Student: The target is the PH domain of rat Rho guanine nucleotide exchange factor 9: ELIYTGEMAWIYQPYGRNQQRVFFLFDHQMVLCKKDLIRRDILYYKGRIDMDKYEVIDIEDGRDDDFNVSMKNAFKLHNKETEEVHLFFAKKLEEKIRWLRAFREERK

The starting nanobody, numbered sequentially like the target, is: QVQLVETGGGLVQPGGSLRLSCTASGFKSSYNENTWYRQAPGKQRELVAVIFDFNNSINYTDSVRGRFTISRDNTKNMVYLQMNSLKPEDTAVYYCNVDDGGSWGQGTQVTVSS

Here is the predicted structure of the unmutated complex.
């Protein structure tokens, strides 16, 4: 069942580059897609995150020395076993809060 | 329905401090989310601060970061907003909320003026 969906900027630690993706949060997984450059209603599947392996960690606005970037409206998913990190940036504080509420729902 | 009571507002000069308190009705020992909002006359209500239990998340709107602190005392079923270095633009009616609910208290007026 789809819990929440939205667009966010995203950085995956091994690659380190900021990318825009559309995310779909379901029970146990989050799917990420890329919008087509021309037909913006077309989405390409780009991967999934196994939510059972990640913890949701809030990030204070400000610089994060681990990623050497300025943080605004950010949070991350951290895999405790592999130390993999997905870093997310919402456009507004309200969007960040909606995502955190959605993750709370997923954890039930 | 939850009942919310905000207290601690008042008139204060710029640079002053106030501590707001929020009491939620009922005897639930855990609310997943506690928030403070504010609304100035003629403006839309805006989010000020939020605390989530499930991941120890605390967030503030940009205009209050570093000056306001949200906290919670579960033993007293109280939520607080410590407001330091107050500015005239902080003048508003402040409201608390729990679990993104649709019920609102009467709020507490904060006025920052010389």
């Amino acid at each position: 069942e789809l819990i929440y969906t939205g667009e966010m900027a995203w950085i995956y630690q091994p690659y380190g580059r900021n990318q825009q993706r559309v995310f779909f949060l379901f029970d146990h997984q989050m799917v990420l897609c890329k919008k087509d450059l021309i037909r913006r209603d077309i989405l390409y599947y780009k991967g999934r995150i196994d939510m059972d392996k990640y913890e949701v960690i809030d990030i204070e606005d400000g610089r994060d020395d681990d990623f050497n970037v300025s943080m605004k409206n950010a949070f991350k998913l951290h895999n405790k076993e592999t130390e993999e990190v997905h870093l997310f940036f919402a456009k507004k504080l309200e969007e960040k809060i909606r995502w955190l509420r959605a993750f709370r729902e997923e954890r039930k | 329905q939850v009942q919310l009571v905000e207290t601690g507002g008042g008139l204060v000069q710029p640079g002053g401090s106030l501590r707001l308190s929020c009491t939620a009705s009922g005897f639930k020992s855990s609310y997943n989310e506690n928030t403070w909002y504010r609304q100035a006359p003629g403006k839309q209500r805006e989010l000020v601060a939020v605390i989530f239990d499930f991941n120890n998340s605390i967030n503030y709107t940009d205009s209050v970061r570093g000056r306001f602190t949200i906290s919670r005392d579960n033993t007293k079923n109280m939520v607080y907003l410590q407001m330091n270095s107050l500015k005239p633009e902080d003048t508003a009616v402040y409201y608390c909320n729990v679990d993104d609910g649709g019920s609102w208290g009467q709020g507490t007026q904060v006025t920052v003026s010389s």

Tutor: All structures and binding effects here are computed predictions, not measurements.

Student: In the binder's CDR2, Ser57 hydrogen-bonds to target Asp58. Asn59 bonds to target Asp58 and Lys96 and lies against Leu93, Lys96 and Ile97. True or false: Ser57Tyr with Asn59Arg would cost predicted binding.

Tutor: True, a great deal. No reliable pose emerges, so the start remains the working design. Larger side chains may not fit where these small polar ones sit.

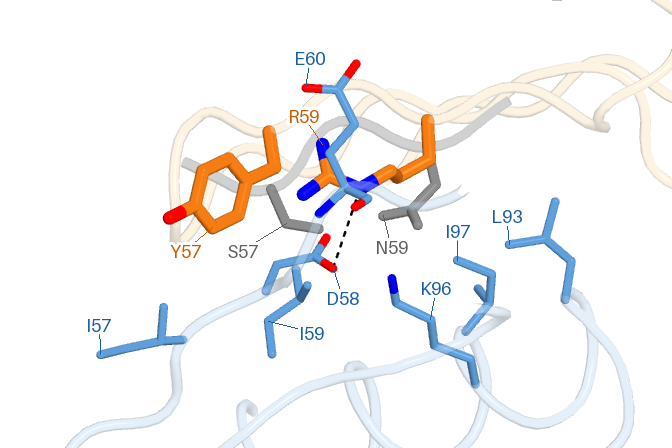
Ser57Tyr and Asn59Arg near target Asp58 and Lys96, with old side chains gray, new ones orange and target residues blue. These views use one predicted model apiece and draw its polar contacts as dashes; the description keeps to bonds found in a majority of the models.

Student: The binder's Phe52, also in CDR2, rests on the target's helical Ile97, Leu100, Arg101 and Arg104. Is Phe52Tyr with Asn59Tyr worth pursuing?

Tutor: No, predicted binding is far worse, and the pose is uncertain. A hydroxyl facing nonpolar surface or a bulky ring at 59 could be responsible.

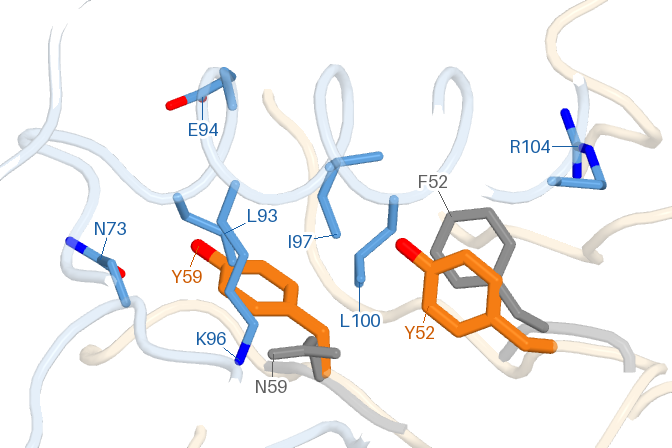
Phe52Tyr and Asn59Tyr overlaid on the earlier pose, near target Lys96, Ile97 and Leu100.

Student: The binder's Phe54 touches target Val56, Phe103 and Arg104. Is predicted binding preserved, improved or reduced after Phe52Pro with Phe54Leu?

Tutor: Sharply reduced, with no dependable placement. Both rings are gone, and proline may also distort the loop.

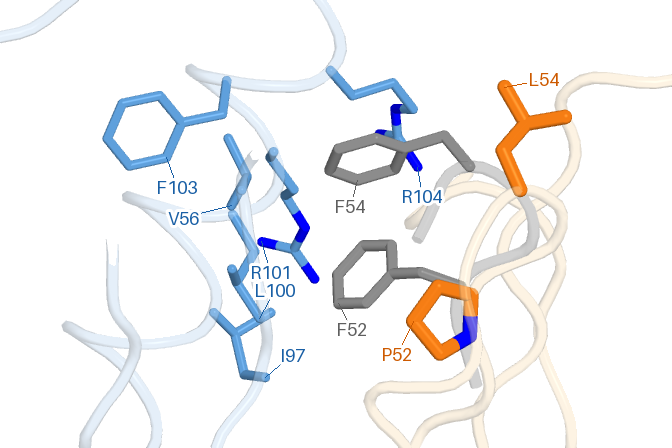
Phe52Pro and Phe54Leu overlaid on the earlier pose, near target Val56, Leu100 and Phe103.

Student: The binder's Val50, in CDR2, meets target Ile97. Is the Val50Thr, Phe52Tyr mutant predicted to bind more tightly than the working design?

Tutor: No, far less tightly, and its contacts are unclear. Each edit brings a hydroxyl toward Ile97, whose side chain offers no hydrogen-bond partner.

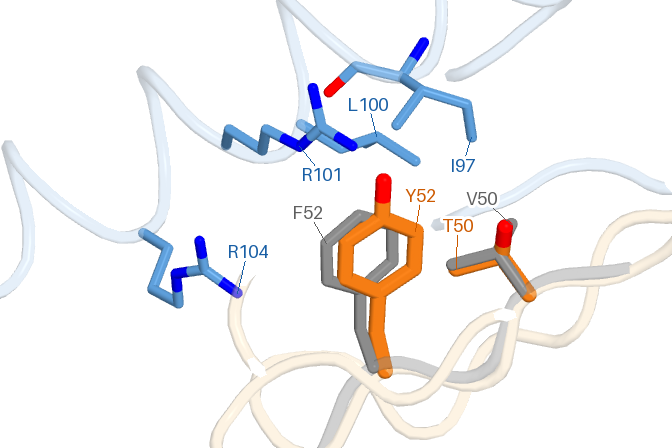
Val50Thr and Phe52Tyr overlaid on the earlier pose, near target Ile97 and Leu100.

Student: The binder's Glu33, in CDR1, forms salt bridges with target Arg101 and Arg104. True or false: Glu33Arg with Asn59Val would cost predicted binding.

Tutor: True, heavily, and no clear pose remains. Arginine would face like charges, while valine cannot supply asparagine's hydrogen bonds.

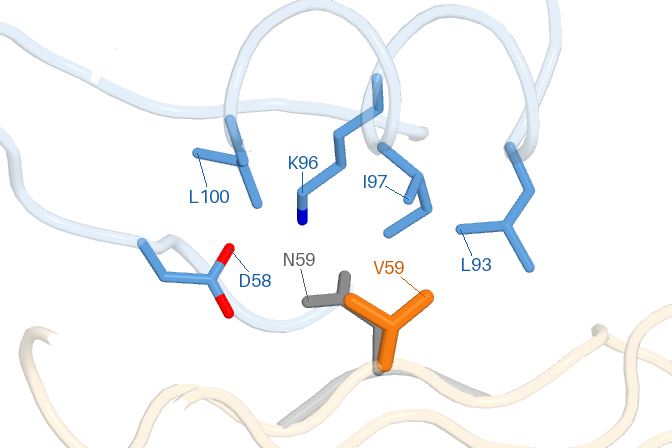
Asn59Val overlaid on the earlier pose, near target Asp58 and Lys96.

Student: The binder's Asp100, in CDR3, also forms a salt bridge with target Arg101. Is Phe52Leu with Asp100Tyr worth pursuing?

Tutor: Not for predicted binding, which is about unchanged, so the working design stays. Leu52 keeps only target Leu100, Tyr100 leans on Arg101, and the binder's Asn32 gains a backbone hydrogen bond to Arg104. Asp100's salt bridge seems dispensable.

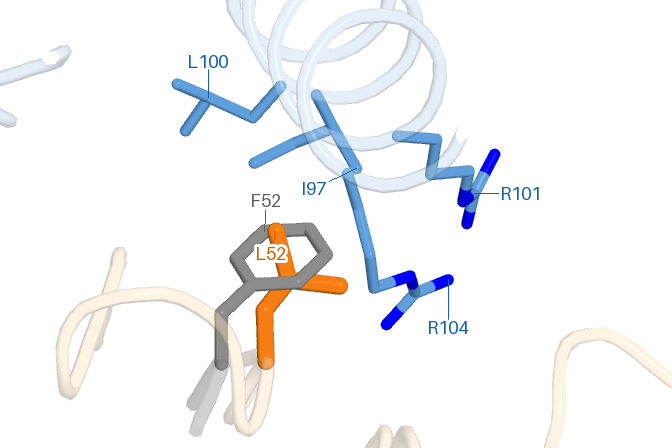
Phe52Leu near target Ile97, Leu100, Arg101 and Arg104.

Student: At those same positions, is predicted binding preserved, improved or reduced after Phe52Leu with Asp100Ala?

Tutor: Improved, and this becomes the working design. Leu52 contacts target Leu100 and Arg104, Ala100 only grazes Arg101, and the binder's Asn59 stops packing against Lys96. The previous mutant differs only at 100, so alanine suits that spot better than tyrosine here, though the contacts don't explain the gain.

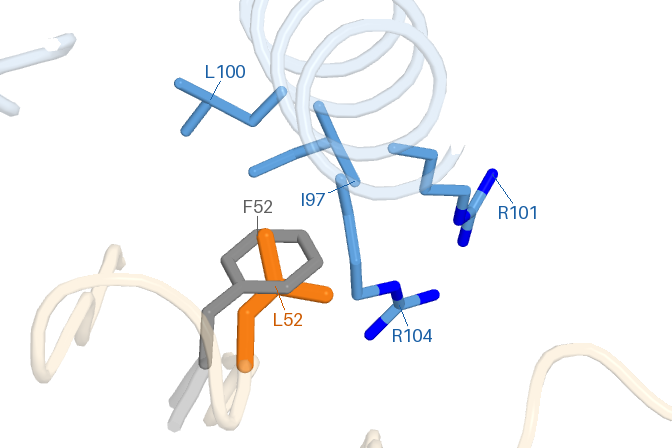
Phe52Leu, from the Asp100Ala mutant, near target Leu100 and Arg104.

Student: The binder's Glu33 still pairs with both target arginines, and Asn59 bonds to target Asp58 and Lys96. Is the Glu33Gln, Asn59Ile mutant predicted to bind more tightly?

Tutor: No, much less tightly, without a trustworthy pose. Glutamine keeps the shape but loses the charge, and isoleucine drops the hydrogen bonds. Either could matter.

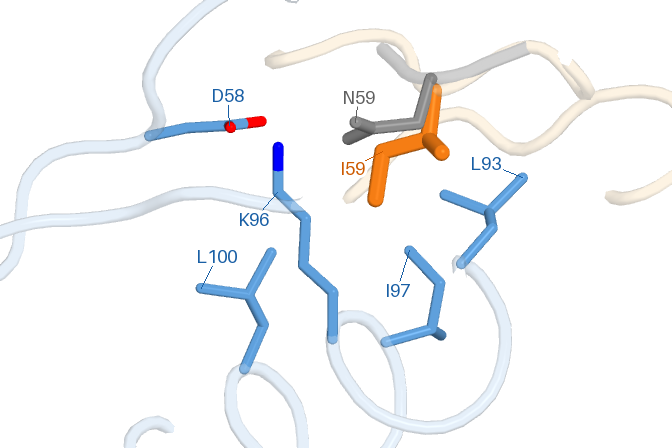
Asn59Ile overlaid on the earlier pose, near target Asp58 and Lys96.

Student: The binder's Ile58, in CDR2, just brushes target Asp58. True or false: Ile58Lys with Asn59Phe would cost predicted binding.

Tutor: True, by a wide margin, and the placement is doubtful. Any attraction between lysine and Asp58 may be outweighed by a ring replacing the amide at 59.

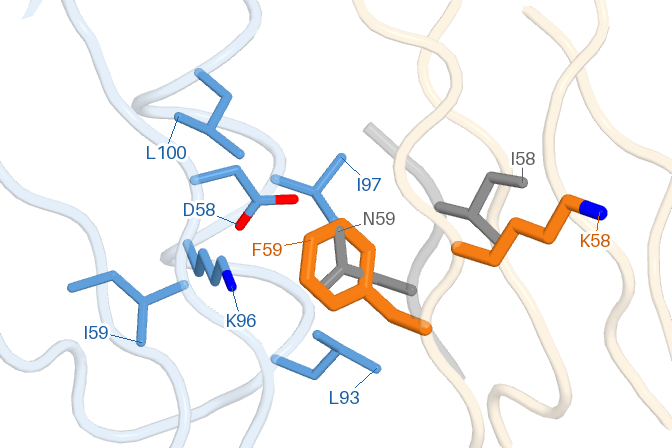
Ile58Lys and Asn59Phe near target Asp58, Lys96 and Ile97.

Student: The binder's Leu52 touches target Leu100 and Arg104, while neighboring Asp53 hardly reaches Arg104. Is Leu52Phe with Asp53Ser worth pursuing?

Tutor: Yes, it is predicted to bind better and becomes the working design, keeping Ala100. Phe52 covers target Ile97, Leu100 and Arg101, while Ser53 makes no lasting contact. The binder's Asn32, Asn59 and Ala100 gain packing against Arg104, Lys96 and Arg101 respectively. Glu33 loses its bridge to Arg104, and framework Leu47 leaves target Glu94. The ring's broader coverage plausibly helps, but serine may contribute too.

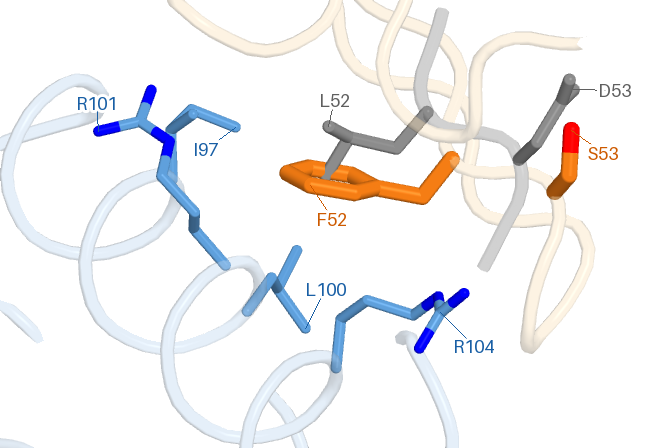
Leu52Phe and Asp53Ser near target Ile97, Leu100, Arg101 and Arg104.

Student: The binder's Ser57 still bonds to target Asp58, with Ile58 lightly alongside. Is predicted binding preserved, improved or reduced after Ser57Glu with Ile58Thr?

Tutor: Greatly reduced, with no settled pose. Glutamate would replace a hydrogen-bond donor with a charge that repels Asp58, though threonine's share is unknown.

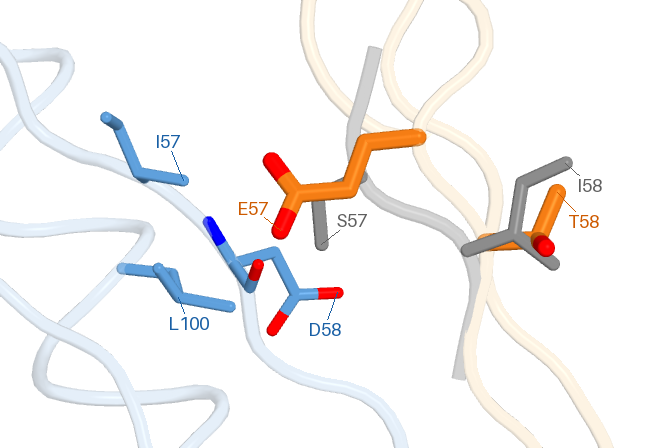
Ser57Glu and Ile58Thr overlaid on the earlier pose, near target Asp58.

Student: The binder's Phe54 now touches target Val56, Phe103, Arg104 and Arg107, and Phe52 covers the helix nearby. Is the Phe52Ile, Phe54Met mutant predicted to bind more tightly?

Tutor: No, far less tightly. Ile52 retains only target Leu100, and Met54 only Arg104. The binder's Leu47 regains target Glu94, but Asn59 loses its packing on Lys96. Being hydrophobic is apparently not enough, since these side chains cover less than the rings do.

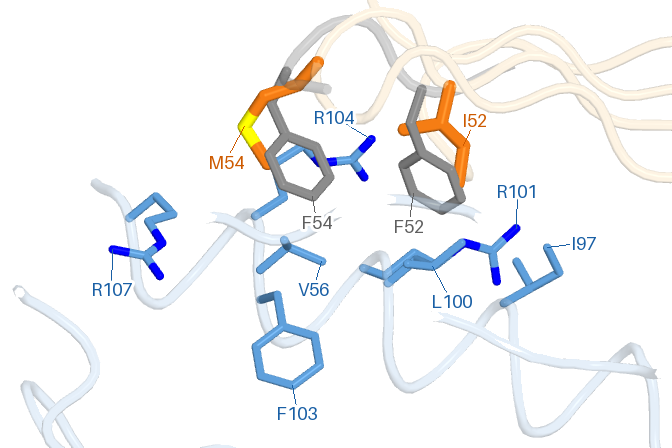
Phe52Ile and Phe54Met near target Val56, Leu100, Phe103 and Arg104.

Student: The binder's Val50 and Phe52 share target Ile97. True or false: Val50Ala with Phe52Tyr would cost predicted binding.

Tutor: True, severely, and the pose is unresolved. Alanine may leave a gap, but every Tyr52 mutant so far fares badly, which casts suspicion on the hydroxyl without isolating it.

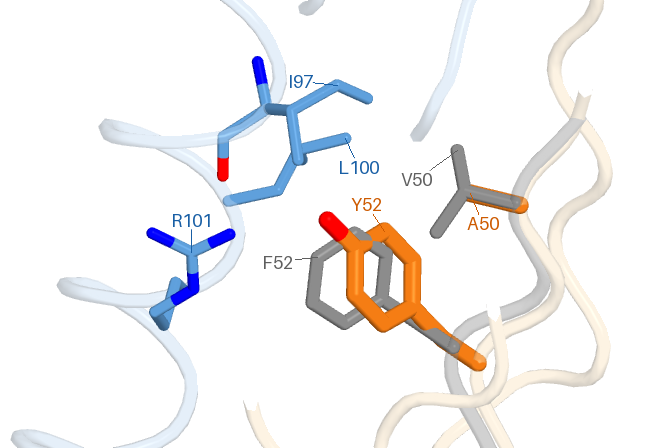
Val50Ala and Phe52Tyr overlaid on the earlier pose, near target Ile97 and Leu100.

Student: The binder's Asn55, in CDR2, hydrogen-bonds to the backbone of target Val56. Is Phe52Arg with Asn55Asp worth pursuing?

Tutor: No, predicted binding falls steeply, leaving no credible pose. Arginine would put charge on a nonpolar patch beside target Arg101, and aspartate lacks asparagine's donor group.

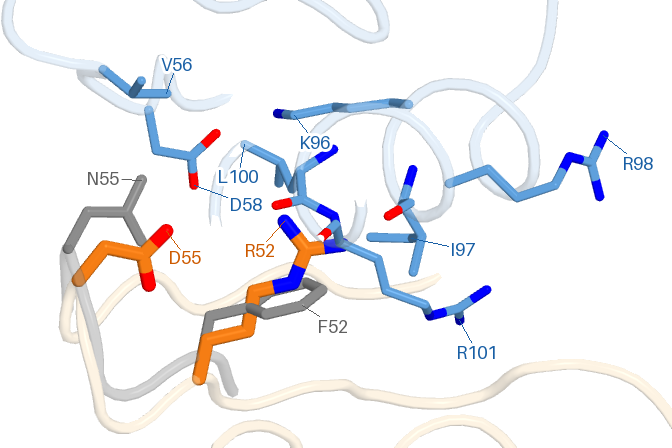
Phe52Arg and Asn55Asp overlaid on the earlier pose, near target Val56, Leu100 and Arg101.

Student: The binder's Glu33 now bridges only to target Arg101, and Asn59 keeps its hydrogen bonds. Is predicted binding preserved, improved or reduced after Glu33Ser with Asn59Arg?

Tutor: Much reduced, with contacts too uncertain to read. Serine gives up the salt bridge, and arginine may crowd or repel target Lys96.

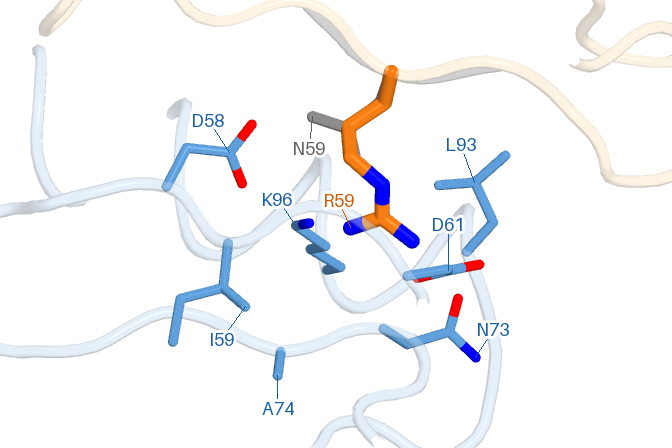
Asn59Arg overlaid on the earlier pose, near target Asp58 and Lys96.

Student: Glu33Ala with Ile58Thr changes that bridging residue and the one skimming target Asp58. Is this mutant predicted to bind more tightly?

Tutor: No, far less tightly, and it finds no firm placement. Asn59 is intact, so the lost salt bridge is a likely cause, although Thr58 also appears in an earlier weak mutant.

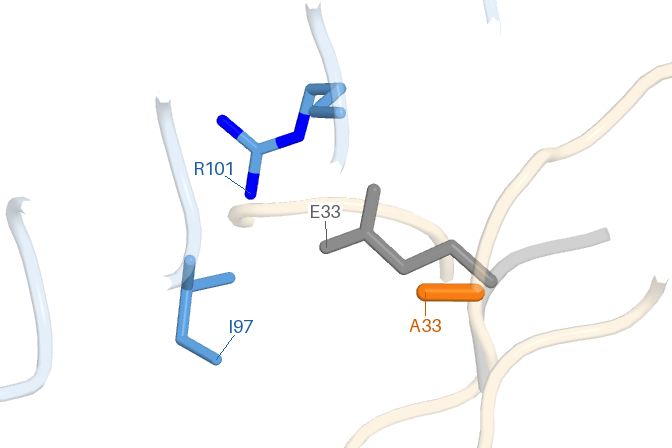
Glu33Ala overlaid on the earlier pose, near target Ile97 and Arg101.

Student: The binder's Phe52 lies on the target helix, and Ser57 bonds to target Asp58. True or false: Phe52Leu with Ser57Asn would cost predicted binding.

Tutor: True, a lot, and the pose is unreliable. Leu52 is tolerated in earlier designs, so suspicion falls on asparagine, perhaps too large for serine's place.

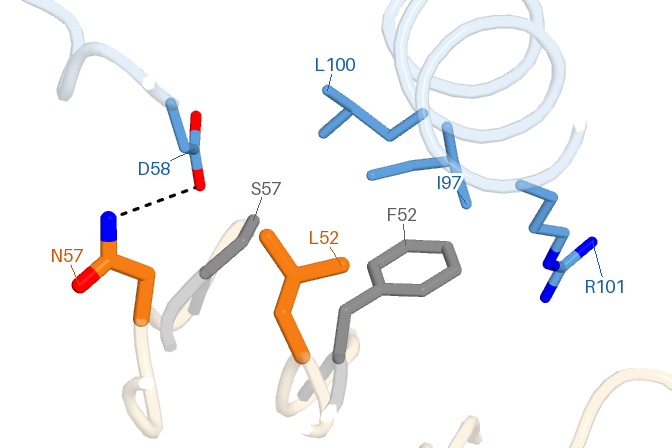
Phe52Leu and Ser57Asn near target Asp58, Ile97 and Leu100.

Student: The binder's Asn32, in CDR1, hydrogen-bonds to and rests against target Arg104. Is Asn32Tyr with Glu33Ser worth pursuing?

Tutor: No, it is predicted to bind far worse, with no convincing pose. The pair probably disturbs CDR1's hold on target Arg101 and Arg104.

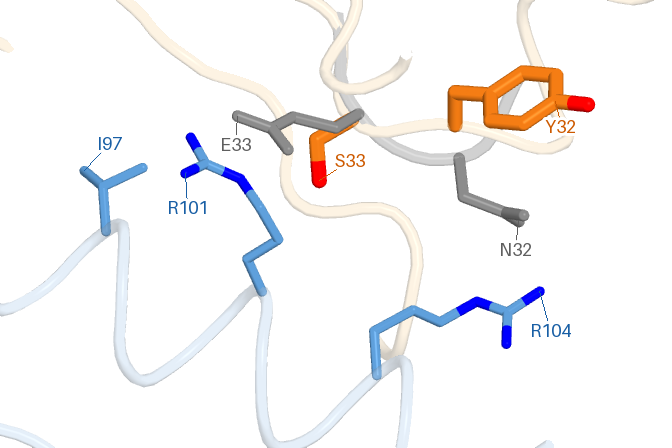
Asn32Tyr and Glu33Ser overlaid on the earlier pose, near target Arg101 and Arg104.

Student: Asn32Leu with Asn59Thr replaces the amides bonding to target Arg104, Asp58 and Lys96. Is predicted binding preserved, improved or reduced?

Tutor: Strongly reduced, and the placement is unclear. Leucine's side chain cannot hydrogen-bond, and threonine may be too short to link Asp58 and Lys96.

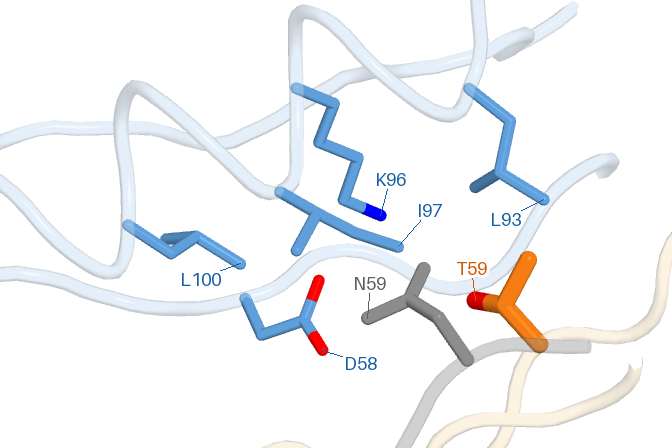
Asn59Thr near target Asp58, Lys96 and Ile97.

Student: Which design comes out best overall?

Tutor: The working design, which differs from the start by Asp53Ser and Asp100Ala. It is predicted to bind far better than the start, with moderate confidence in its interface: QVQLVETGGGLVQPGGSLRLSCTASGFKSSYNENTWYRQAPGKQRELVAVIFSFNNSINYTDSVRGRFTISRDNTKNMVYLQMNSLKPEDTAVYYCNVDAGGSWGQGTQVTVSS

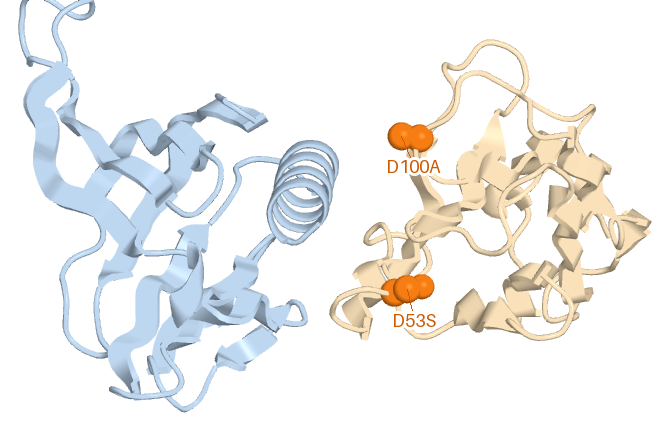
The final complex, with the target pale blue, the binder pale orange and the changed side chains, Ser53 and Ala100, as orange spheres.

Student: What does this target want from a binder?

Tutor: The predictions favor a nonpolar center, with the binder's Val50 and Phe52 on the helix around target Ile97 and Leu100, and Phe54 reaching Val56 and Phe103. Leucine can serve at 52. Around that center they favor short polar side chains: Ser57 for target Asp58, Asn59 for Asp58 and Lys96, Asn55 for the Val56 backbone and Asn32 for Arg104. The binder's framework Leu47, Asp62 and Arg65 meet target Leu93, Lys72 and Asp61 respectively, but are untested.

They also favor the binder's Glu33 opposite target Arg101, yet small neutral residues at 53 and 100, so nearby arginines do not make every acid useful. They disfavor losing the charge at 33, replacing Asn59, enlarging Ser57, putting tyrosine or arginine at 52, and removing both phenylalanine rings. Since every mutant carries paired edits, these single-position preferences remain inferences.